# Tuning a helical minibinder against a MarR family regulator

The starting design is a 74-residue, three-helix minibinder that sits against a largely helical surface of its target, a MarR family winged helix-turn-helix transcriptional regulator from Bacteroidota. All structures and binding outcomes here are computed, not measured.

Target sequence: MNSPFNLQQQNNKIEYKIVVALERISESFKVLLRDESKKYSLSPIQIQILIFLNYHLENKCKISHLAQEFNMTKATISESVKLLFLRGLVHKSVELNDLRSYNLKLTIEGESICKKLENFTYPIENSIGKFSKNIKEEVLLALL

Starting design: SKLEIIIALLAELFLILAVAQAGDDGEEIIDEALDVAKEELKSHMSDEDLKEFLSELREIGDEIIEEKRRRRRQ

Binder helix 1 lays a row of nonpolar side chains across target I18, I25, I124, I128 and V139. Helix 2 runs beside the target's S127 to I135 stretch, and helix 3 meets target I14, E15 and K17. Each trial mutates the running best, initially this design, and is compared with it.

## Target K17 and the F131 loop

Trial 1 makes E63->L in helix 3, where the glutamate forms a salt bridge with target K17. The mutation is predicted to diminish binding sharply. The variant cannot be placed reliably on the target, so its contacts are unknown, but leucine has no charge to offer the lysine, which is the likely cause.

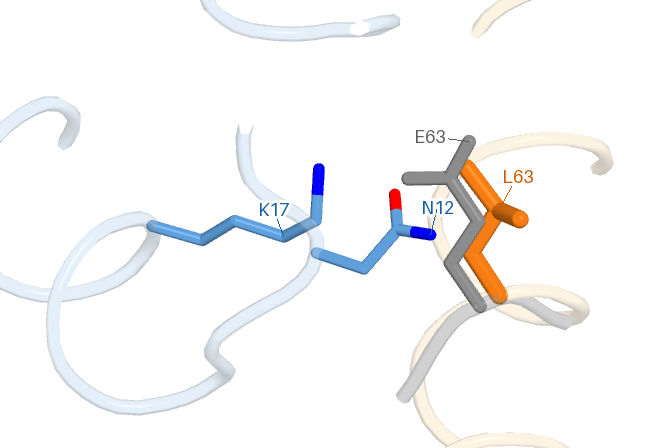
E63->L near target N12 and K17, with the old side chain in gray, the new one in orange and target residues in blue. The close-ups each come from a single predicted structure, whose polar contacts are dashed; the text follows the consensus of the predictions, so the two can differ.

In trial 2, F14->V shrinks a helix 1 residue that rests against target I128, F131 and V139. The prediction is essentially unchanged, and the mutation is not kept. Valine reaches only F131, and binder E40 loses its hydrogen bond to target S127. The contacts do not explain why these losses cost so little.

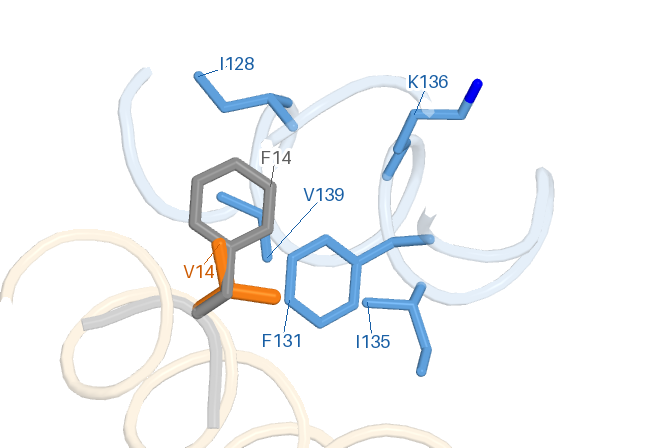
F14->V among target I128, F131 and V139.

Trial 3 tries A33->V on helix 2, where alanine only grazes target F131. The modelled interface improves, and this becomes the running best. Valine now sits against the aromatic ring, and binder K2 gains a contact with target L32. The added methyl groups probably fill a small nonpolar gap beside the loop.

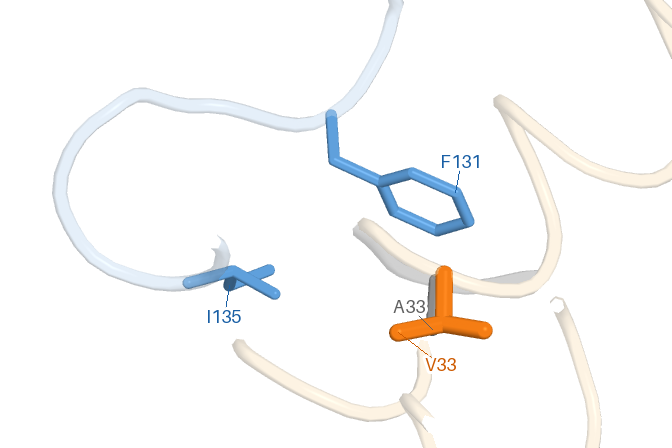
A33->V beside target F131 and I135.

## The central helix and its polar rim

Trial 4 combines E12->M/I16->W/E32->D/R70->H. Binder E12 pairs with target R24, I16 lies against target K17 and I18, E32 touches target I135, and R70 has no steady partner. The variant comes out far behind in the prediction, with no dependable binding arrangement. The bulky tryptophan may crowd the interface, though its effect cannot be separated from the others.

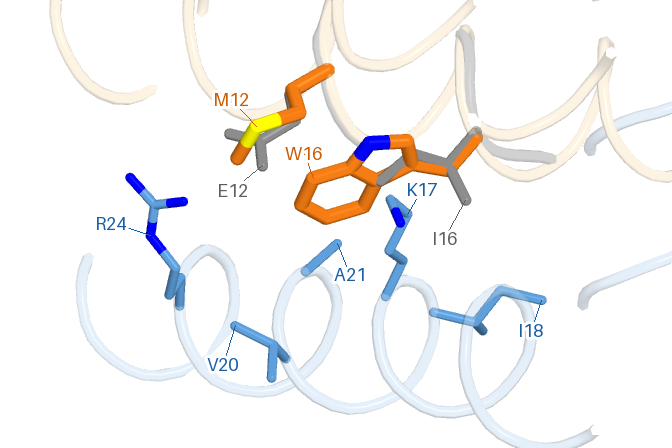
I16->W and E12->M, overlaid on the earlier design's pose, near target K17, I18 and R24.

Trial 5 brings L10->I/Q21->R/E40->N/I60->E. Binder L10 contacts target I25 and I128, Q21 hydrogen-bonds to the backbone of target E138, E40 engages target S127 and K130, and I60 leans on target K17. The set is predicted to boost binding, and all four mutations join V33 in the running best.

Binder R21 keeps the backbone bond while adding a salt bridge to target E138 and packing against it and A142. Binder E60 still lies along target K17 and now pairs with its charge. Binder I10 retains only target I128, and N40 gives up target K130 but bonds to the backbone of S127. The new charge pairs plausibly drive the gain, although no mutation is tested alone.

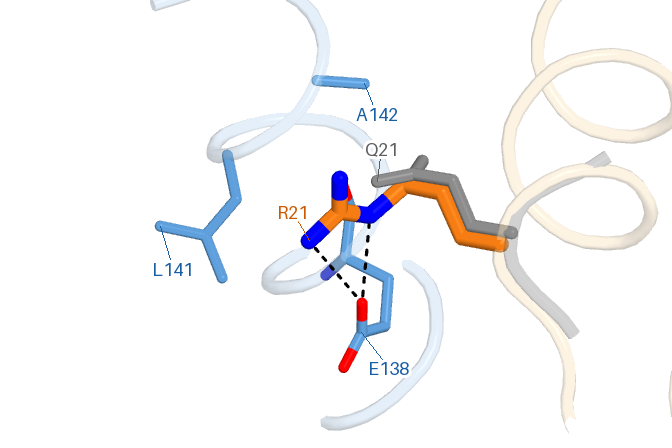
Q21->R beside target E138, L141 and A142.

With E63->P, trial 6 replaces a glutamate that now shares target K17 with binder E60. The change is computed to be unfavorable. Proline makes no lasting target contact, and E60 loses its salt bridge too. The missing charge probably matters, as with leucine, and proline may also distort the helix.

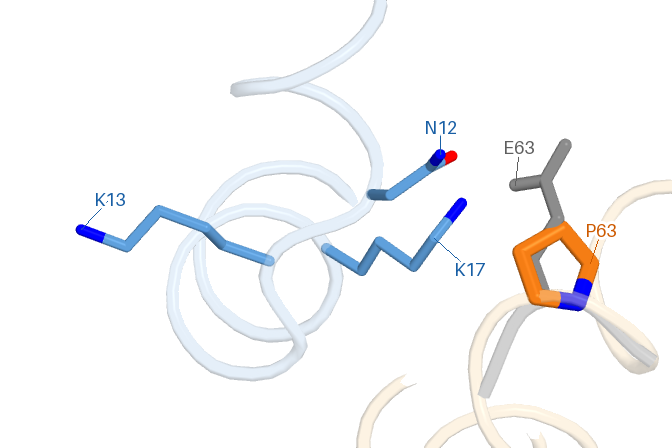
E63->P near target N12, K13 and K17.

Trial 7 tests A18->I/E32->N/E63->D/E67->L. Binder A18 brushes target I135 and V139, E32 hydrogen-bonds to target S132 and touches I135, E63 pairs with target K17, and E67 rests on target I14. The modelled interface deteriorates greatly.

The new isoleucine reaches target E138 and V139, and the leucine keeps target I14. However, binder N32 loses the hydrogen bonds, and D63 loses the salt bridge, perhaps because aspartate is too short. Binder L17 also leaves target V139 and A142, and binder R21 loses its backbone bond, so the damage may have several sources.

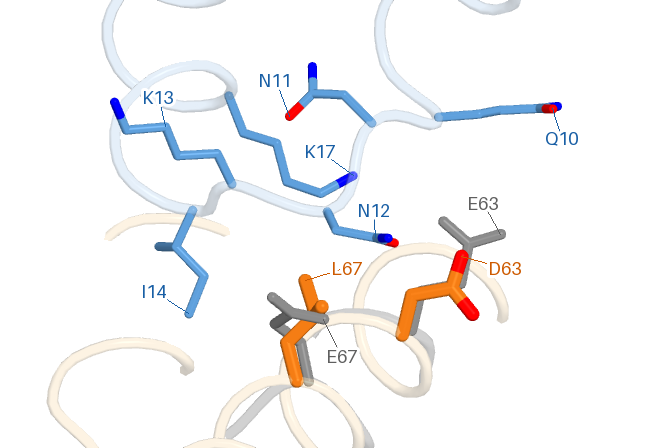
E67->L and E63->D near target I14 and K17.

Trial 8 introduces A20->M/V36->L/E67->N/R71->L. Binder A20 skims target I14, E67 packs against that same residue, V36 sits on target K130 and F131, and R71 pairs with target E15. Predicted binding is greatly diminished, and no trustworthy placement emerges. Crowding by the larger side chains and removal of the charge pair are both possible causes.

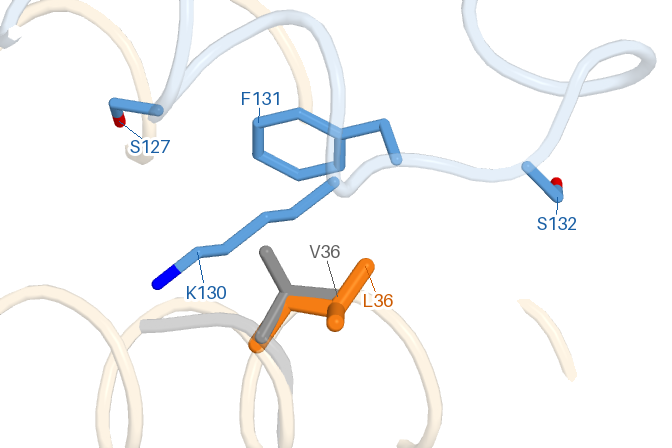
V36->L beside target S127, K130 and F131.

In trial 9, I5->F enlarges a residue that only just reaches target S28. The variant comes out level in the prediction and is not retained. The ring merely brushes target R24 and S28, suggesting that this position is too peripheral to bury extra surface.

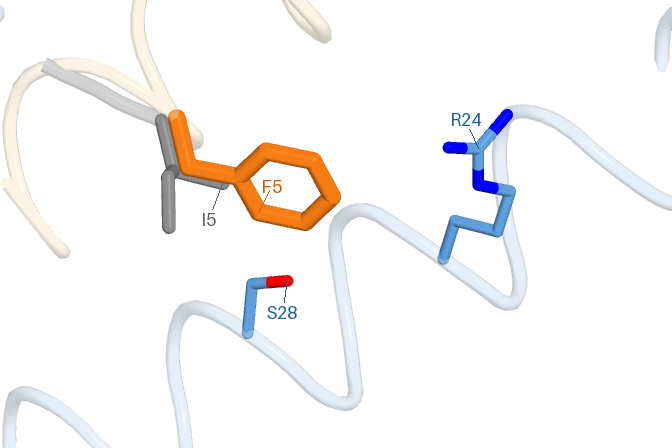
I5->F near target R24 and S28.

## The nonpolar face and the helix ends

Trial 10 makes L17->R/V33->E/I64->L/R70->K. Binder L17 nestles among target I18, V139, A142 and L143, V33 meets target F131, I64 contacts target I14 and K17, and R70 lies near the like charge of target K13. The combination is computed to be strongly unfavorable, and its position on the target is uncertain. A likely contributor is the charge placed at binder positions 17 and 33, since charged groups give up water to enter nonpolar sites and get little in return.

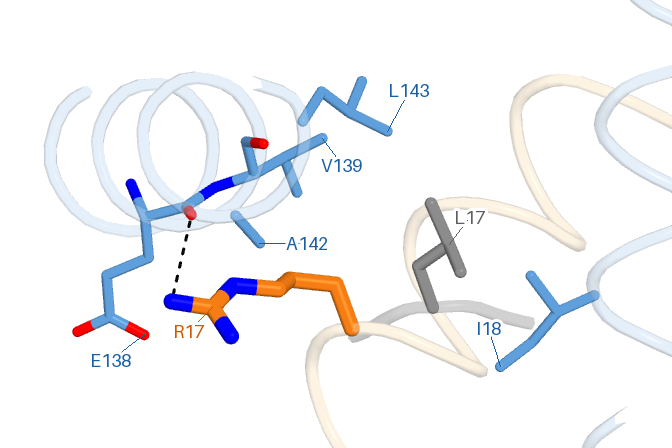
L17->R among target I18, V139, A142 and L143.

Trial 11 applies I6->L/L9->A/I16->A/L17->I along helix 1. Binder I6 touches target S28, F29, L32 and I124, L9 touches target R24 and I25, I16 meets target K17 and I18, and L17 occupies its nonpolar site. Predicted binding stays about the same, so the running best stands.

Binder L6 trades target F29 for I25, A9 and I17 keep their predecessors' partners, and A16 is left grazing target I18. This face appears to accept some nonpolar reshaping, though gains and losses could be cancelling.

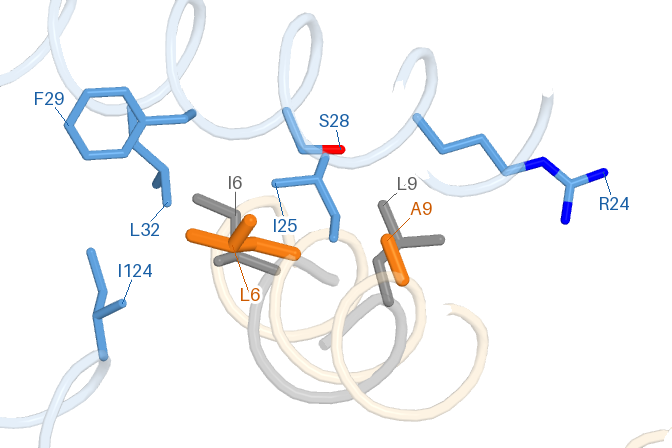
I6->L and L9->A near target R24, I25, S28, L32 and I124.

Trial 12 is K2->G/E12->A/I64->E/R71->A. Binder K2, E12 and R71 form salt bridges with target D35, R24 and E15 respectively, while I64 lies against target I14 and K17. The variant falls far behind in the prediction. Those bridges vanish, E64 keeps only target I14, and binder A12 now meets target P4 and F5. Binder L9 and I16 also reach that end of the target chain, hinting at a rearranged interface.

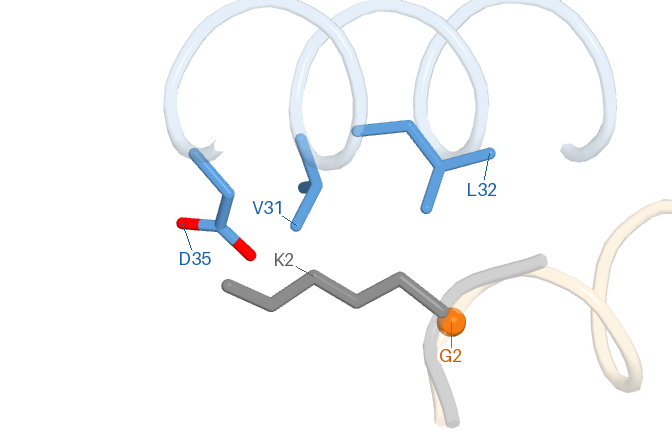
K2->G beside target V31, L32 and D35.

Trial 13 uses R70->E to reverse a positive charge close to target K13. The effect is computed to be neutral, and arginine stays. Glutamate finds no steady partner, while binder E32 loses its bond to the backbone of target S132. Any repulsion at position 70 was probably weak.

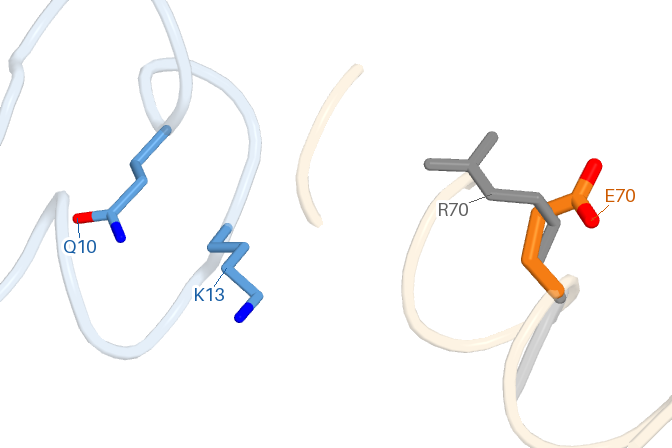
R70->E near target Q10 and K13.

## Helix 1 along target K17 to D35

Trial 14 takes I6->L alone, at the site bordered by target S28, F29, L32 and I124. It comes out ahead in the prediction and is carried forward. Leucine keeps all those partners except F29, and binder K2 shifts its packing from target D35 to L32, while binder L3 loses target I124. The contacts offer no clear explanation, though leucine's greater preference for helices may help. The other mutations in trial 11 may have masked this benefit.

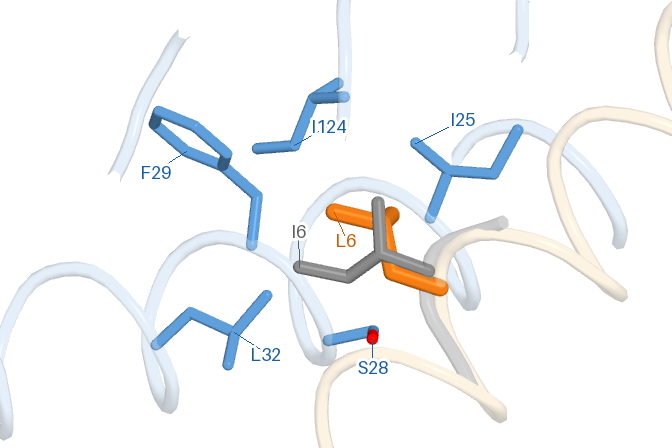
I6->L among target S28, F29, L32 and I124.

In trial 15, E12->K flips the charge that pairs with target R24. The prediction hardly moves, and glutamate remains. Lysine now sits near a like charge, so the original bridge seems to contribute little, perhaps because water screens it.

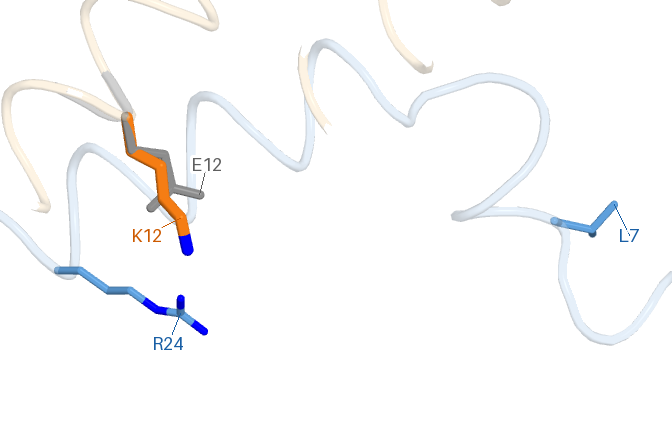
E12->K near target L7 and R24.

Trial 16, I16->V, trims a side chain lying against target K17 and I18. The modelled interface is about as good as before, and the mutation is not adopted. Valine keeps both partners, so the extra carbon appears dispensable, although binder E60 loses its salt bridge.

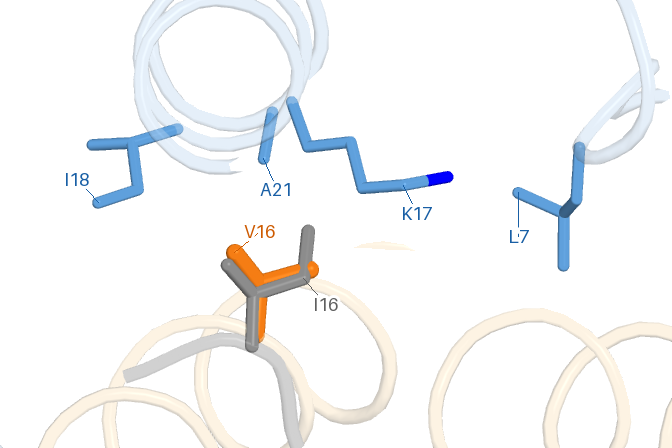
I16->V beside target K17, I18 and A21.

Trial 17 makes L13->V, where leucine contacts target L22 and I25. Predicted binding holds steady, leaving the running best unchanged. Valine touches target A21 and I25, and binder L6 and I10 also reach I25, which may compensate for the smaller side chain.

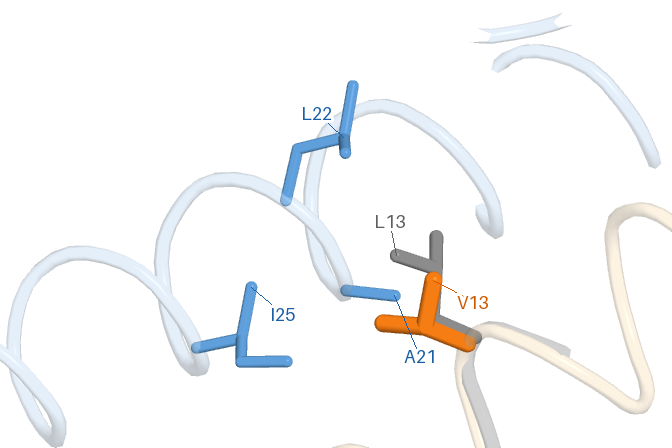
L13->V near target A21, L22 and I25.

Trial 18 tries L6->K at the leucine that rests on target S28, L32 and I124. The mutation is predicted to diminish binding. Lysine hydrogen-bonds to S28 but loses I124, and binder K2 lets go of target V31, L32 and D35. The new polar bond apparently cannot repay the disturbed packing and lost salt bridge.

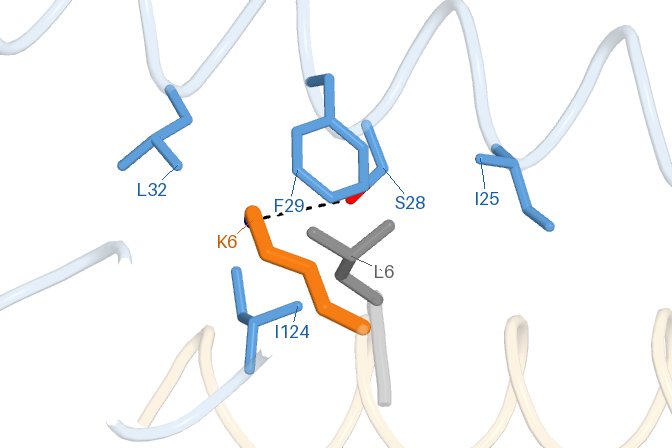
L6->K among target S28, L32 and I124.

Trial 19 combines K2->I/L3->M/I7->F/L9->A. Binder K2 touches target V31 and L32 and pairs with D35, L3 meets target P123, I7 meets target S127, and L9 covers target R24 and I25. The set is computed to be unfavorable. Binder I2 adds target S28 but cannot form the bridge, M3 moves to target L32, F7 keeps target S127, and A9 retains only target I25. Losing the charge pair may contribute, but no single cause is isolated.

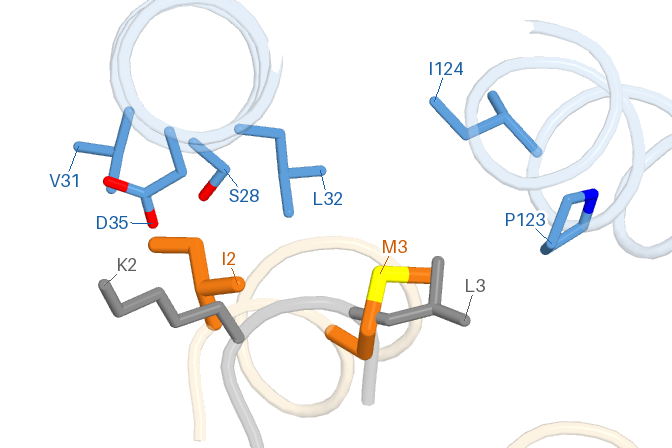
K2->I and L3->M near target V31, L32, D35 and P123.

## The interface as a whole

The best design comes from trial 14 and carries I6->L/L10->I/Q21->R/A33->V/E40->N/I60->E. It is far ahead of the start in the prediction, with a confidently modelled interface.

Final design: SKLEILIALIAELFLILAVARAGDDGEEIIDEVLDVAKENLKSHMSDEDLKEFLSELREEGDEIIEEKRRRRRQ

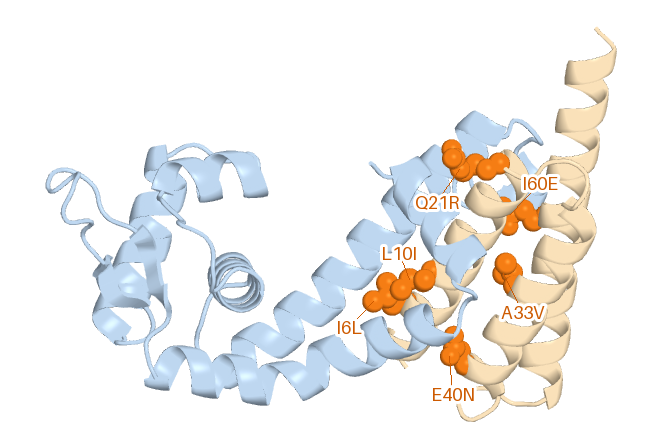
The final complex, with the target in pale blue, the binder in pale orange and side chains that differ from the start as orange spheres.

The predictions favor a nonpolar face on helix 1, with binder L6, I10, L13, F14 and L17 covering the target's surface from L32 and I124 to I18 and V139. Leucine is preferred at binder position 6, and valine at 33 suits target F131. Binder positions 13, 14 and 16 each tolerate valine without gain.

Around that core, they favor complementary charges. The clearest case is binder E63 facing target K17. Binder E60 beside that lysine and R21 at target E138 are supported only as part of a group, and the case for binder K2 at target D35 is indirect. Charge matters little at binder positions 12 and 70.

The predictions argue against replacing binder E63 or putting lysine at position 6. With less certainty, they also disfavor charges at binder positions 17 and 33, a bulky ring at 16, and removing several rim salt bridges at once.